# Fitting a nanobody to the charged face of a RelE/ParE toxin

How do you grip a surface that carries both charges at once? The site on our target, a type II toxin-antitoxin system RelE/ParE family toxin from Paenibacillaceae, mixes arginines and aspartates with aromatic rings. A binder must repay every polar group it takes away from water.

Here is the target: MDWTYSSTKKMQRLLKGLNKRAPSVYAEILNRQQRIVADPDQGYSLSGDLREFRSYDFKHQGIAIRICYVCNERDAHIVFVYCGTRENFYKDVKNYLFH

And here is the starting nanobody: QVQLVESGGGLVQAGGSLRLSCAASGIFSEFNSVAWYRQDPGKQRALVARITSSGRTTYDDSVKGRFTISRDNAKNTVHLQMNSLKPEDTAVYYCNAEDNREAAEYWGQGTQVTVSS

This is the structural model for those sequences.
């Protein structure tokens, strides 16, 4: 199954900011996005109120990075909704996932 | 703490076969990705084959049709079947596992594969 993908406006803004201030992190996030698009089952479902979201976490230069996305199985489409540190995710999850 | 141990490397004549195995102290079905990489002297490790938790496989173009990555959940191992070996397949082969739930990556110590002409 070939997946298509898109990003929310918030995700696009996060990626743009990372490209400016941390280009090596930006490049690795793009690489990991392609791995997610190739097989979105590599991510895991979040719990509780966030259970519709999947998370793909990895370590880059000692820092835990998170990419969050939603899968529409019917349309084989992925929507990327967040990228950043796991710490920032937990500090302000409302602004990153529901905005 | 996960430890990965490779086995099955060695010396083989060109055209022969080897089967590499990777065993883990953790459960392989909990890793989102397990892969074999190779390293030539003075070079960075390069992907040879990957298998995901859903069973999707990816191969470097140079090994397609000759190598097969597979998972044996009953034995908690991942294998690389290497057929039709060529001298250019000579390298140290490393097992790599990723656990995205823990944001973790693990490497084995490597196993030498030497293919003589």
């Amino acid at each position: 199954m070939d997946w298509t993908y898109s990003s929310t406006k918030k995700m696009q803004r996060l990626l743009k900011g990372l490209n400016k201030r941390a280009p090596s992190v930006y490049a690795e996030i793009l690489n990991r996005q392609q791995r997610i698009v190739a097989d979105p089952d590599q991510g895991y479902s979040l719990s509780g109120d966030l259970r519709e979201f999947r998370s793909y976490d990895f370590k880059h230069q000692g820092i835990a990075i998170r990419i969050c996305y939603v899968c529409n199985e019917r349309d084989a489409h992925i929507v990327f909704v967040y990228c950043g540190t796991r710490e920032n995710f937990y500090k302000d999850v409302k602004n990153y996932l529901f905005h | 703490q996960v430890q990965l141990v490779e086995s099955g490397g060695g010396l083989v004549q060109a055209g022969g076969s080897l089967r590499l195995s990777c065993a883990a102290s953790g459960i392989f079905s909990e890793f989102n990705s397990v892969a074999w990489y190779r390293q030539d002297p003075g070079k960075q490790r390069a992907l040879v084959a990957r298998i995901t938790s859903s069973g999707r496989t990816t191969y470097d173009d140079s090994v397609k049709g000759r190598f097969t990555i597979s998972r044996d959940n009953a034995k908690n191992t991942v294998h690389l079947q290497m057929n039709s070996l060529k001298p250019e397949d000579t390298a140290v082969y490393y097992c790599n596992a990723e656990d995205n739930r823990e944001a973790a990556e693990y490497w084995g110590q490597g196993t030498q594969v030497t293919v003589s002409s």

Numbering runs sequentially along each chain, without an antibody scheme. All structures and outcomes here come from computer prediction, and real binding may differ. Each variant is compared with the parent sequence, the best design so far.

## CDR3 at the strands, CDR2 at Asp39

We begin with A103W. The binder's Ala103, in CDR3, rests against the target's strand residues Asp57 and Phe58. For this variant, predicted affinity falls relative to the parent sequence. Tryptophan keeps those neighbors and reaches Lys59, Ala64, Ile65 and Arg66, but the binder's Asn32 loses the target's Gln42. Perhaps the large ring fits only by shifting the nanobody.

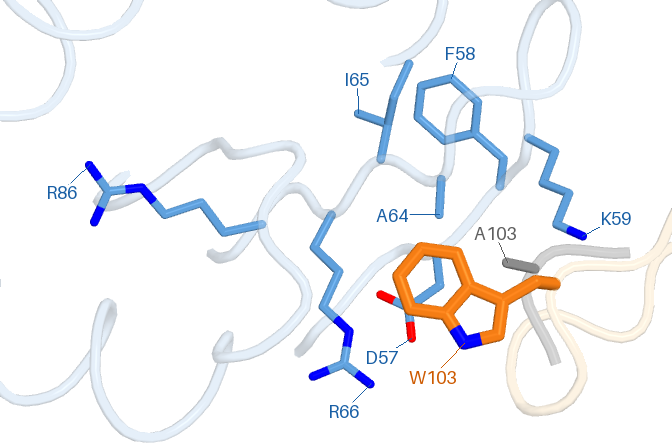
A103W beside target Asp57, Phe58 and Lys59, with the old side chain gray, the new one orange and target residues blue. Throughout, dashed lines are the polar contacts of just the one model drawn; the text counts only contacts that most of the models share.

R50Q/T52G takes us to CDR2. The binder's Arg50 sits near the like charge of target Arg35, while Thr52 hydrogen-bonds to Asp39 and lies against Gln42. This variant is predicted to perform far worse than the parent sequence. The complex cannot be placed reliably. Losing the threonine hydroxyl may outweigh any relief of repulsion, though either replacement could be responsible.

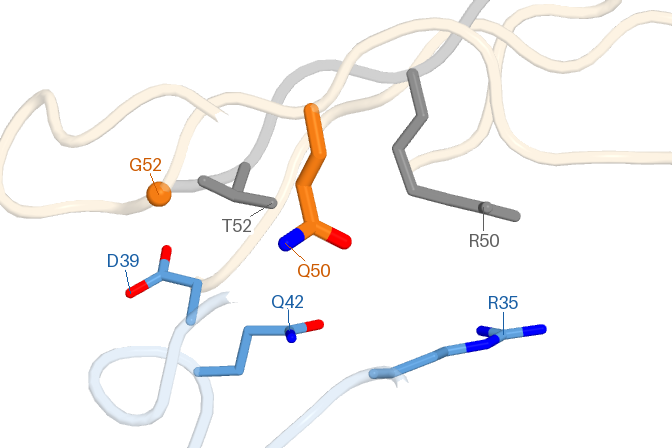
R50Q/T52G with target Arg35, Asp39 and Gln42.

Now take T52N alone, replacing that same contact with the target's Asp39 and Gln42. The prediction: a worse binder. Asparagine preserves the hydrogen bond to Asp39 but gives up Gln42, suggesting that threonine's branched shape matters along with its polarity.

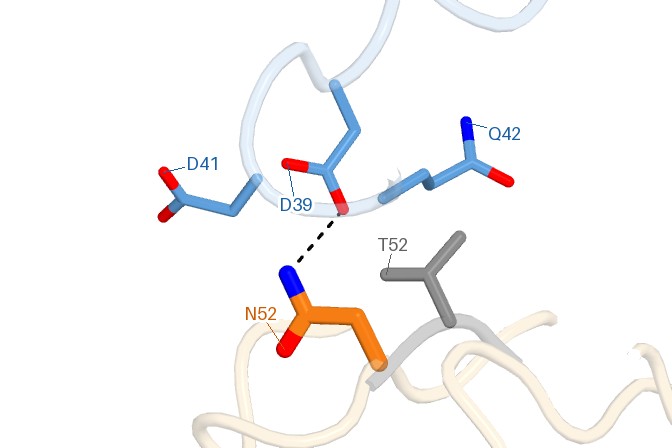
T52N with target Asp39, Asp41 and Gln42.

N100Y/R101I returns us to CDR3. The binder's Asn100 hydrogen-bonds to the target's Gln42 backbone and nestles against Tyr56 and Asp57, while Arg101 leans on Tyr44. Predicted affinity drops steeply, and no dependable pose emerges. Tyrosine may crowd a snug polar site, or isoleucine may be a poor substitute for arginine beside an aromatic ring.

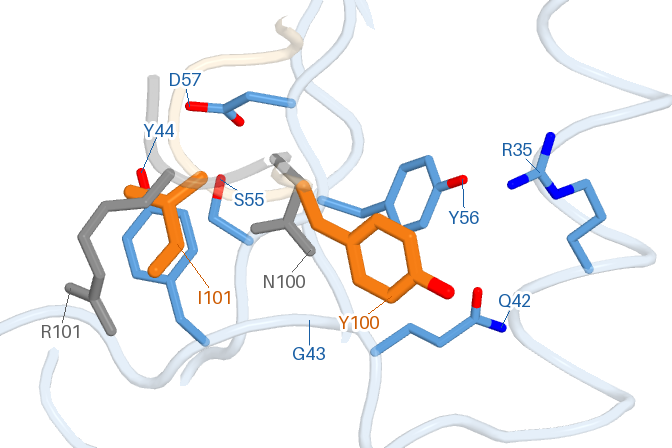
N100Y/R101I laid onto the earlier design's pose, near target Gln42, Tyr44, Tyr56 and Asp57.

A103S adds a hydroxyl to the methyl that touches target Asp57 and Phe58. This variant is expected to perform much worse than the parent sequence, and its placement becomes uncertain. A hydroxyl buried without a partner could be costly. Recalling tryptophan, we can infer that this spot prefers something both small and nonpolar.

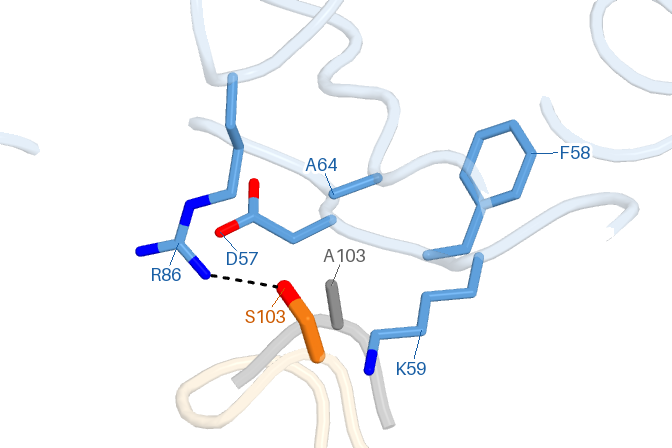
A103S with target Asp57, Phe58 and Ala64.

## CDR3 and the target's arginines

E102R reverses the charge of a binder residue that only grazes target Arg86. The prediction: a better binder, so this becomes the parent sequence. Arg102 also just grazes Arg86, and we might have expected repulsion. The contacts do not explain the gain.

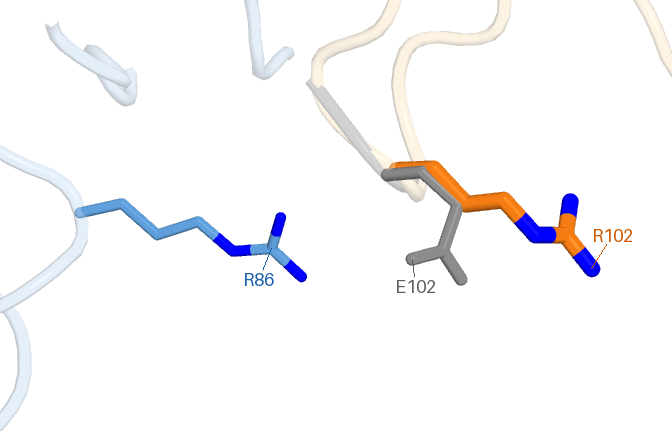
E102R beside target Arg86.

E98D shortens the binder's glutamate that forms salt bridges with Arg32 and Arg35 on the target's helix. Computed affinity falls. Yet aspartate keeps the salt bridges and adds a hydrogen bond to Tyr56, while the binder's Asn32 and Asn100 gain bonds to the target backbone. The shorter reach may strain the geometry, but the contacts alone would not suggest a loss.

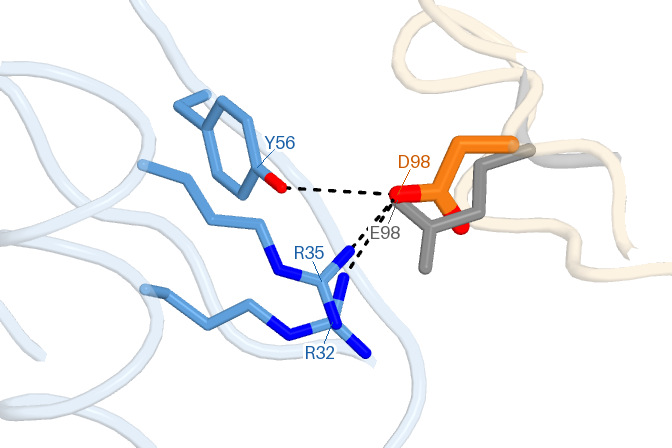
E98D with target Arg32, Arg35 and Tyr56.

## CDR1 and CDR2 along the acidic patch

Consider S53P/S54D. The binder's Ser53 brushes target Asp41, and Ser54 hydrogen-bonds to Asp39. This variant is predicted to fare far worse than the parent sequence, with no trustworthy pose. Aspartate would put a negative charge where Asp39 had a donor, and proline could distort the loop. We cannot separate those effects.

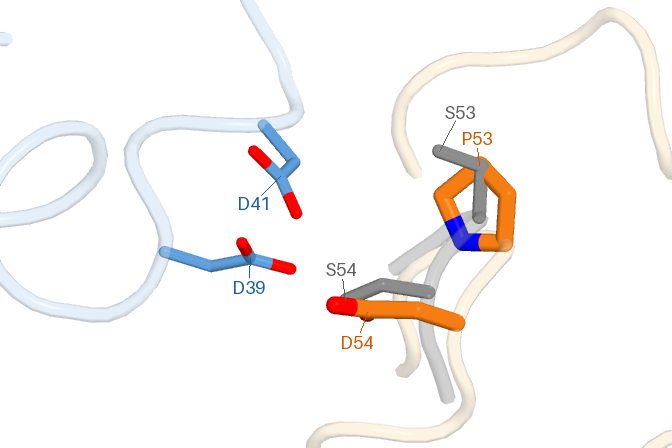
S53P/S54D laid onto the earlier design's pose, beside target Asp39 and Asp41.

N32Y/T52G changes the binder's Asn32, in CDR1, which rests on target Gln42, and Thr52, which holds both Gln42 and Asp39. The prediction: a much worse binder. Tyrosine finds no lasting contact, and glycine scarcely reaches Asp39. Both variants containing T52G suffer badly, which points toward the threonine without isolating it.

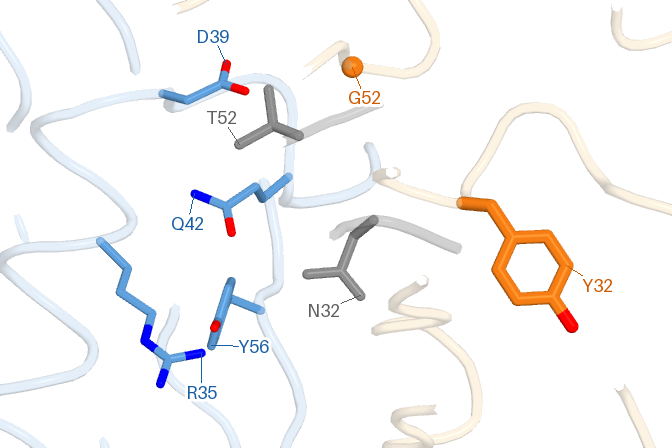
N32Y/T52G with target Asp39 and Gln42.

S53V alters just the serine that brushes target Asp41. Predicted affinity stays about level, and we keep the parent sequence. Valine does settle against Asp41, but hydrocarbon beside a carboxylate probably earns little.

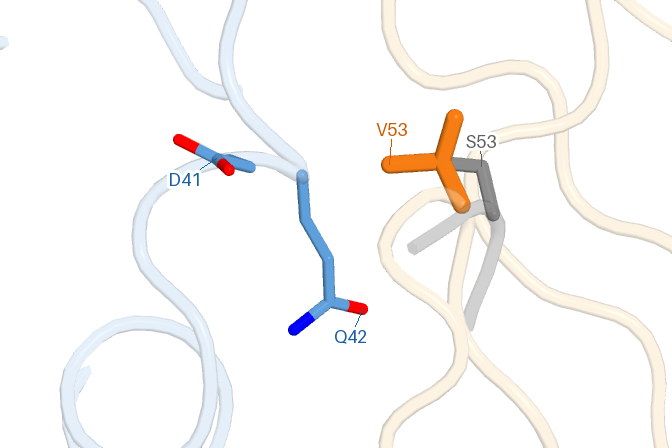
S53V with target Asp41 and Gln42.

Next comes E30R/R56K. The binder's Glu30 has no stable target contact. In the current model, Arg56 hydrogen-bonds to the target backbone at Met1 and Ala38, forms a salt bridge with Asp2 and lies against Asp39. This variant is predicted to outperform the parent sequence, and we carry both replacements forward. Lysine retains only Ala38 and Asp39, while Arg30 stays out of contact. Removing another negative charge might help at long range, but neither replacement can claim the credit.

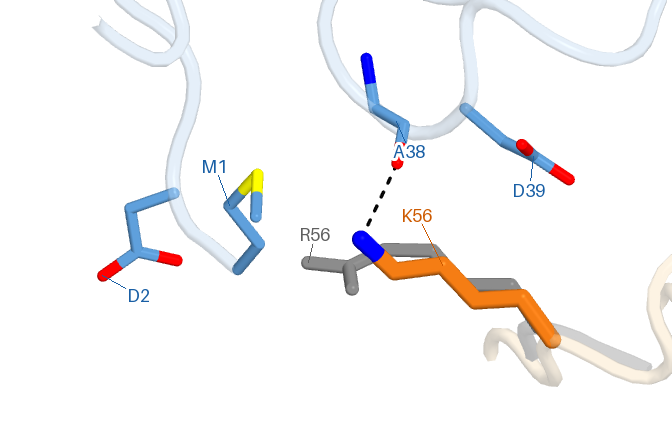
R56K with target Met1, Asp2, Ala38 and Asp39.

## From the rim to the strand backbone

N32D/A103P replaces the binder's contacts with target Gln42 and with Asp57 and Phe58, respectively. The prediction: a far worse binder. The model finds no convincing arrangement. Aspartate brings charge toward an acidic neighborhood, and proline restricts the CDR3 backbone, so either could be to blame.

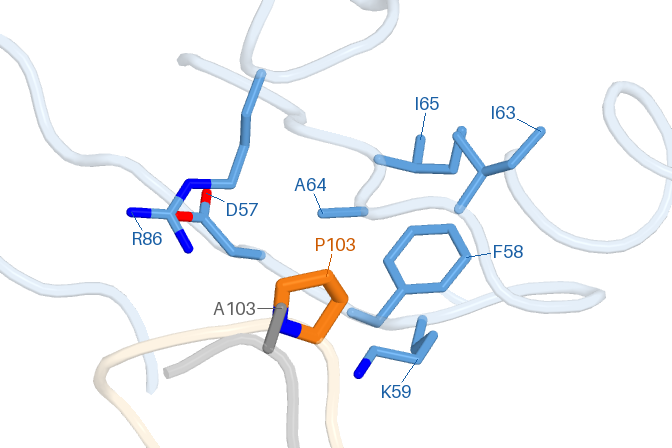
A103P laid onto the earlier design's pose, near target Asp57, Phe58 and Ala64.

In F31L/K56V, the binder's Phe31 has no steady partner, whereas Lys56 bonds to the target's Ala38 backbone and touches Asp39. Predicted affinity rises, giving us a new parent sequence. Leu31 stays off the target, and Val56 keeps only Asp39. Elsewhere, the binder's Asn32 gains a hydrogen bond to the Gln42 backbone, while Asn100 trades its own bond there for bonds to the Asp57 backbone, including main-chain pairing. The two replacements together may let the loops seat better.

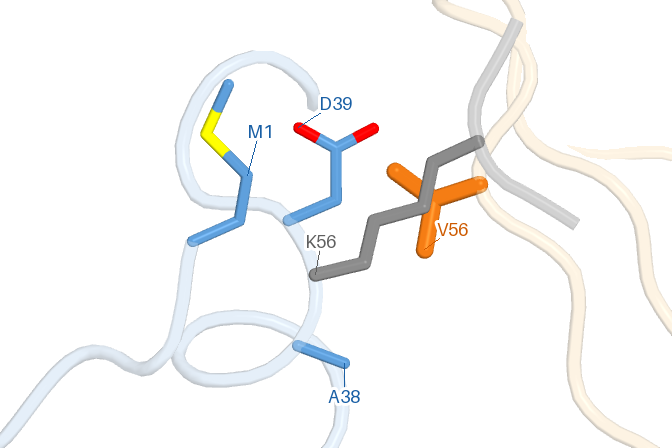
K56V with target Met1, Ala38 and Asp39.

N100W/R101D changes that asparagine, which also touches target Tyr56, and the arginine resting on Tyr44. This variant is expected to perform far worse than the parent sequence, and its pose is unreliable. Again we have put a large ring at 100 and removed the positive charge at 101. At least one of the original side chains appears important.

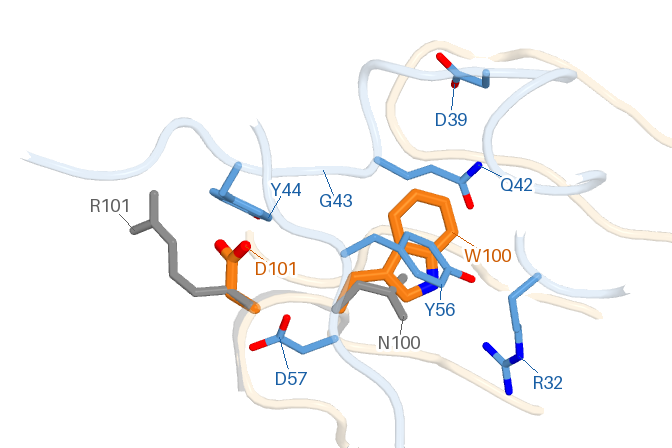
N100W/R101D laid onto the earlier design's pose, near target Tyr44, Tyr56 and Asp57.

For S33T/S53K, the binder's Ser33 skims target Gln42, and Ser53 now has no persistent contact. The prediction: essentially no change in binding, so the parent sequence stays. Threonine still skims Gln42 and lysine finds no partner, although the binder's Asn32 loses its packing on Gln42. Added positive charge, it seems, does not help everywhere.

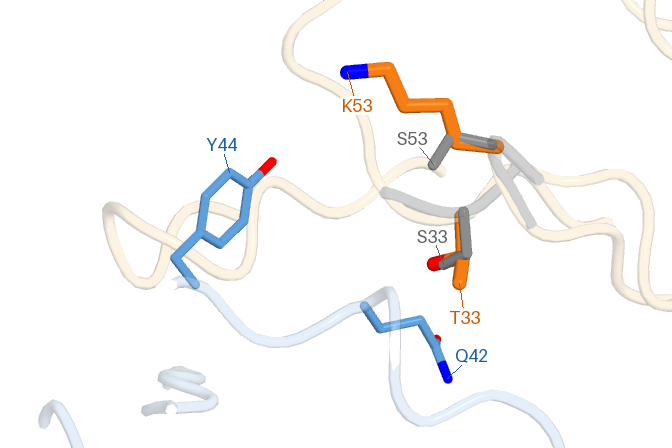
S33T/S53K with target Gln42 and Tyr44.

R30Q/S33P replaces the binder's Arg30, which is out of contact, and that lightly touching Ser33. Modelled affinity falls. Gln30 remains unengaged and proline grazes target Arg35 and Gln42, while the binder's Asn32 and Asn100 each lose a bond to the target backbone. Proline may reshape CDR1, though the lost charge could also contribute.

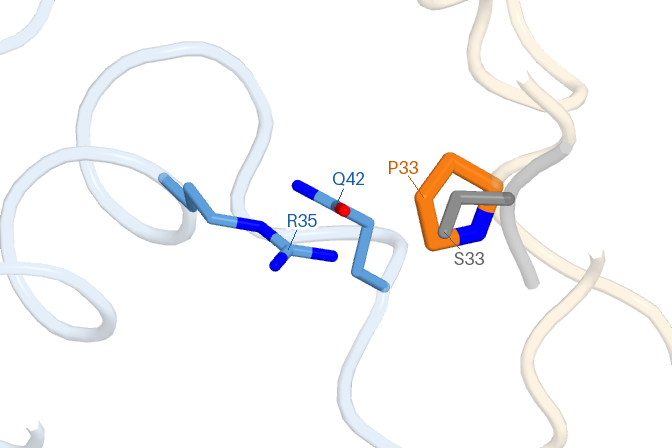
S33P with target Arg35 and Gln42.

## The whole interface

The best design carries E30R/F31L/R56V/E102R. It is predicted to bind far better than the start, with a confidently modelled interface.

Its sequence is: QVQLVESGGGLVQAGGSLRLSCAASGIFSRLNSVAWYRQDPGKQRALVARITSSGVTTYDDSVKGRFTISRDNAKNTVHLQMNSLKPEDTAVYYCNAEDNRRAAEYWGQGTQVTVSS

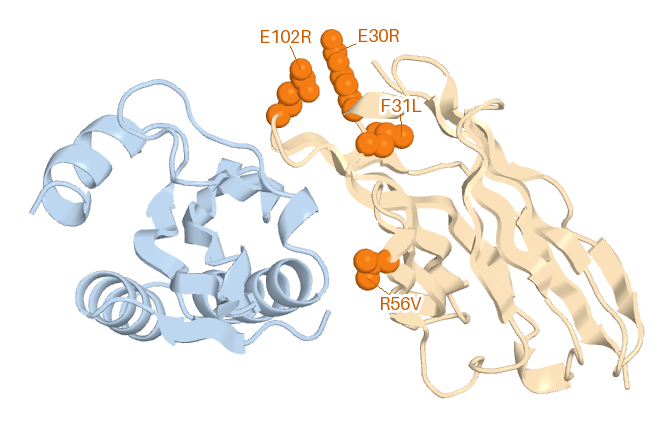
The final complex, with the target pale blue, the binder pale orange and side chains that differ from the start as orange spheres.

So what does this target want? The predictions favor keeping the central contacts and adjusting the rim. The target's Arg32 and Arg35 want an acid at binder position 98, with glutamate preferred over aspartate. Its Asp39 suits the hydroxyls of Thr52 and Ser54, and its Gln42 suits Thr52 and the binder's Asn32. Along the strand, the models favor a compact, polar Asn100 and a small, nonpolar Ala103, with Arg101 against target Tyr44.

At the rim, they favor arginine at binder position 102, whose backbone bonds to target Arg86 in the final model. Arg30, Leu31 and Val56 are supported only through paired replacements, and position 53 accepts valine or lysine. Avoid bulk or a hydroxyl at 103. On the evidence of paired replacements, also be wary of large rings at 32 and 100, glycine at 52, prolines in the binding loops and new acids near the target's aspartates.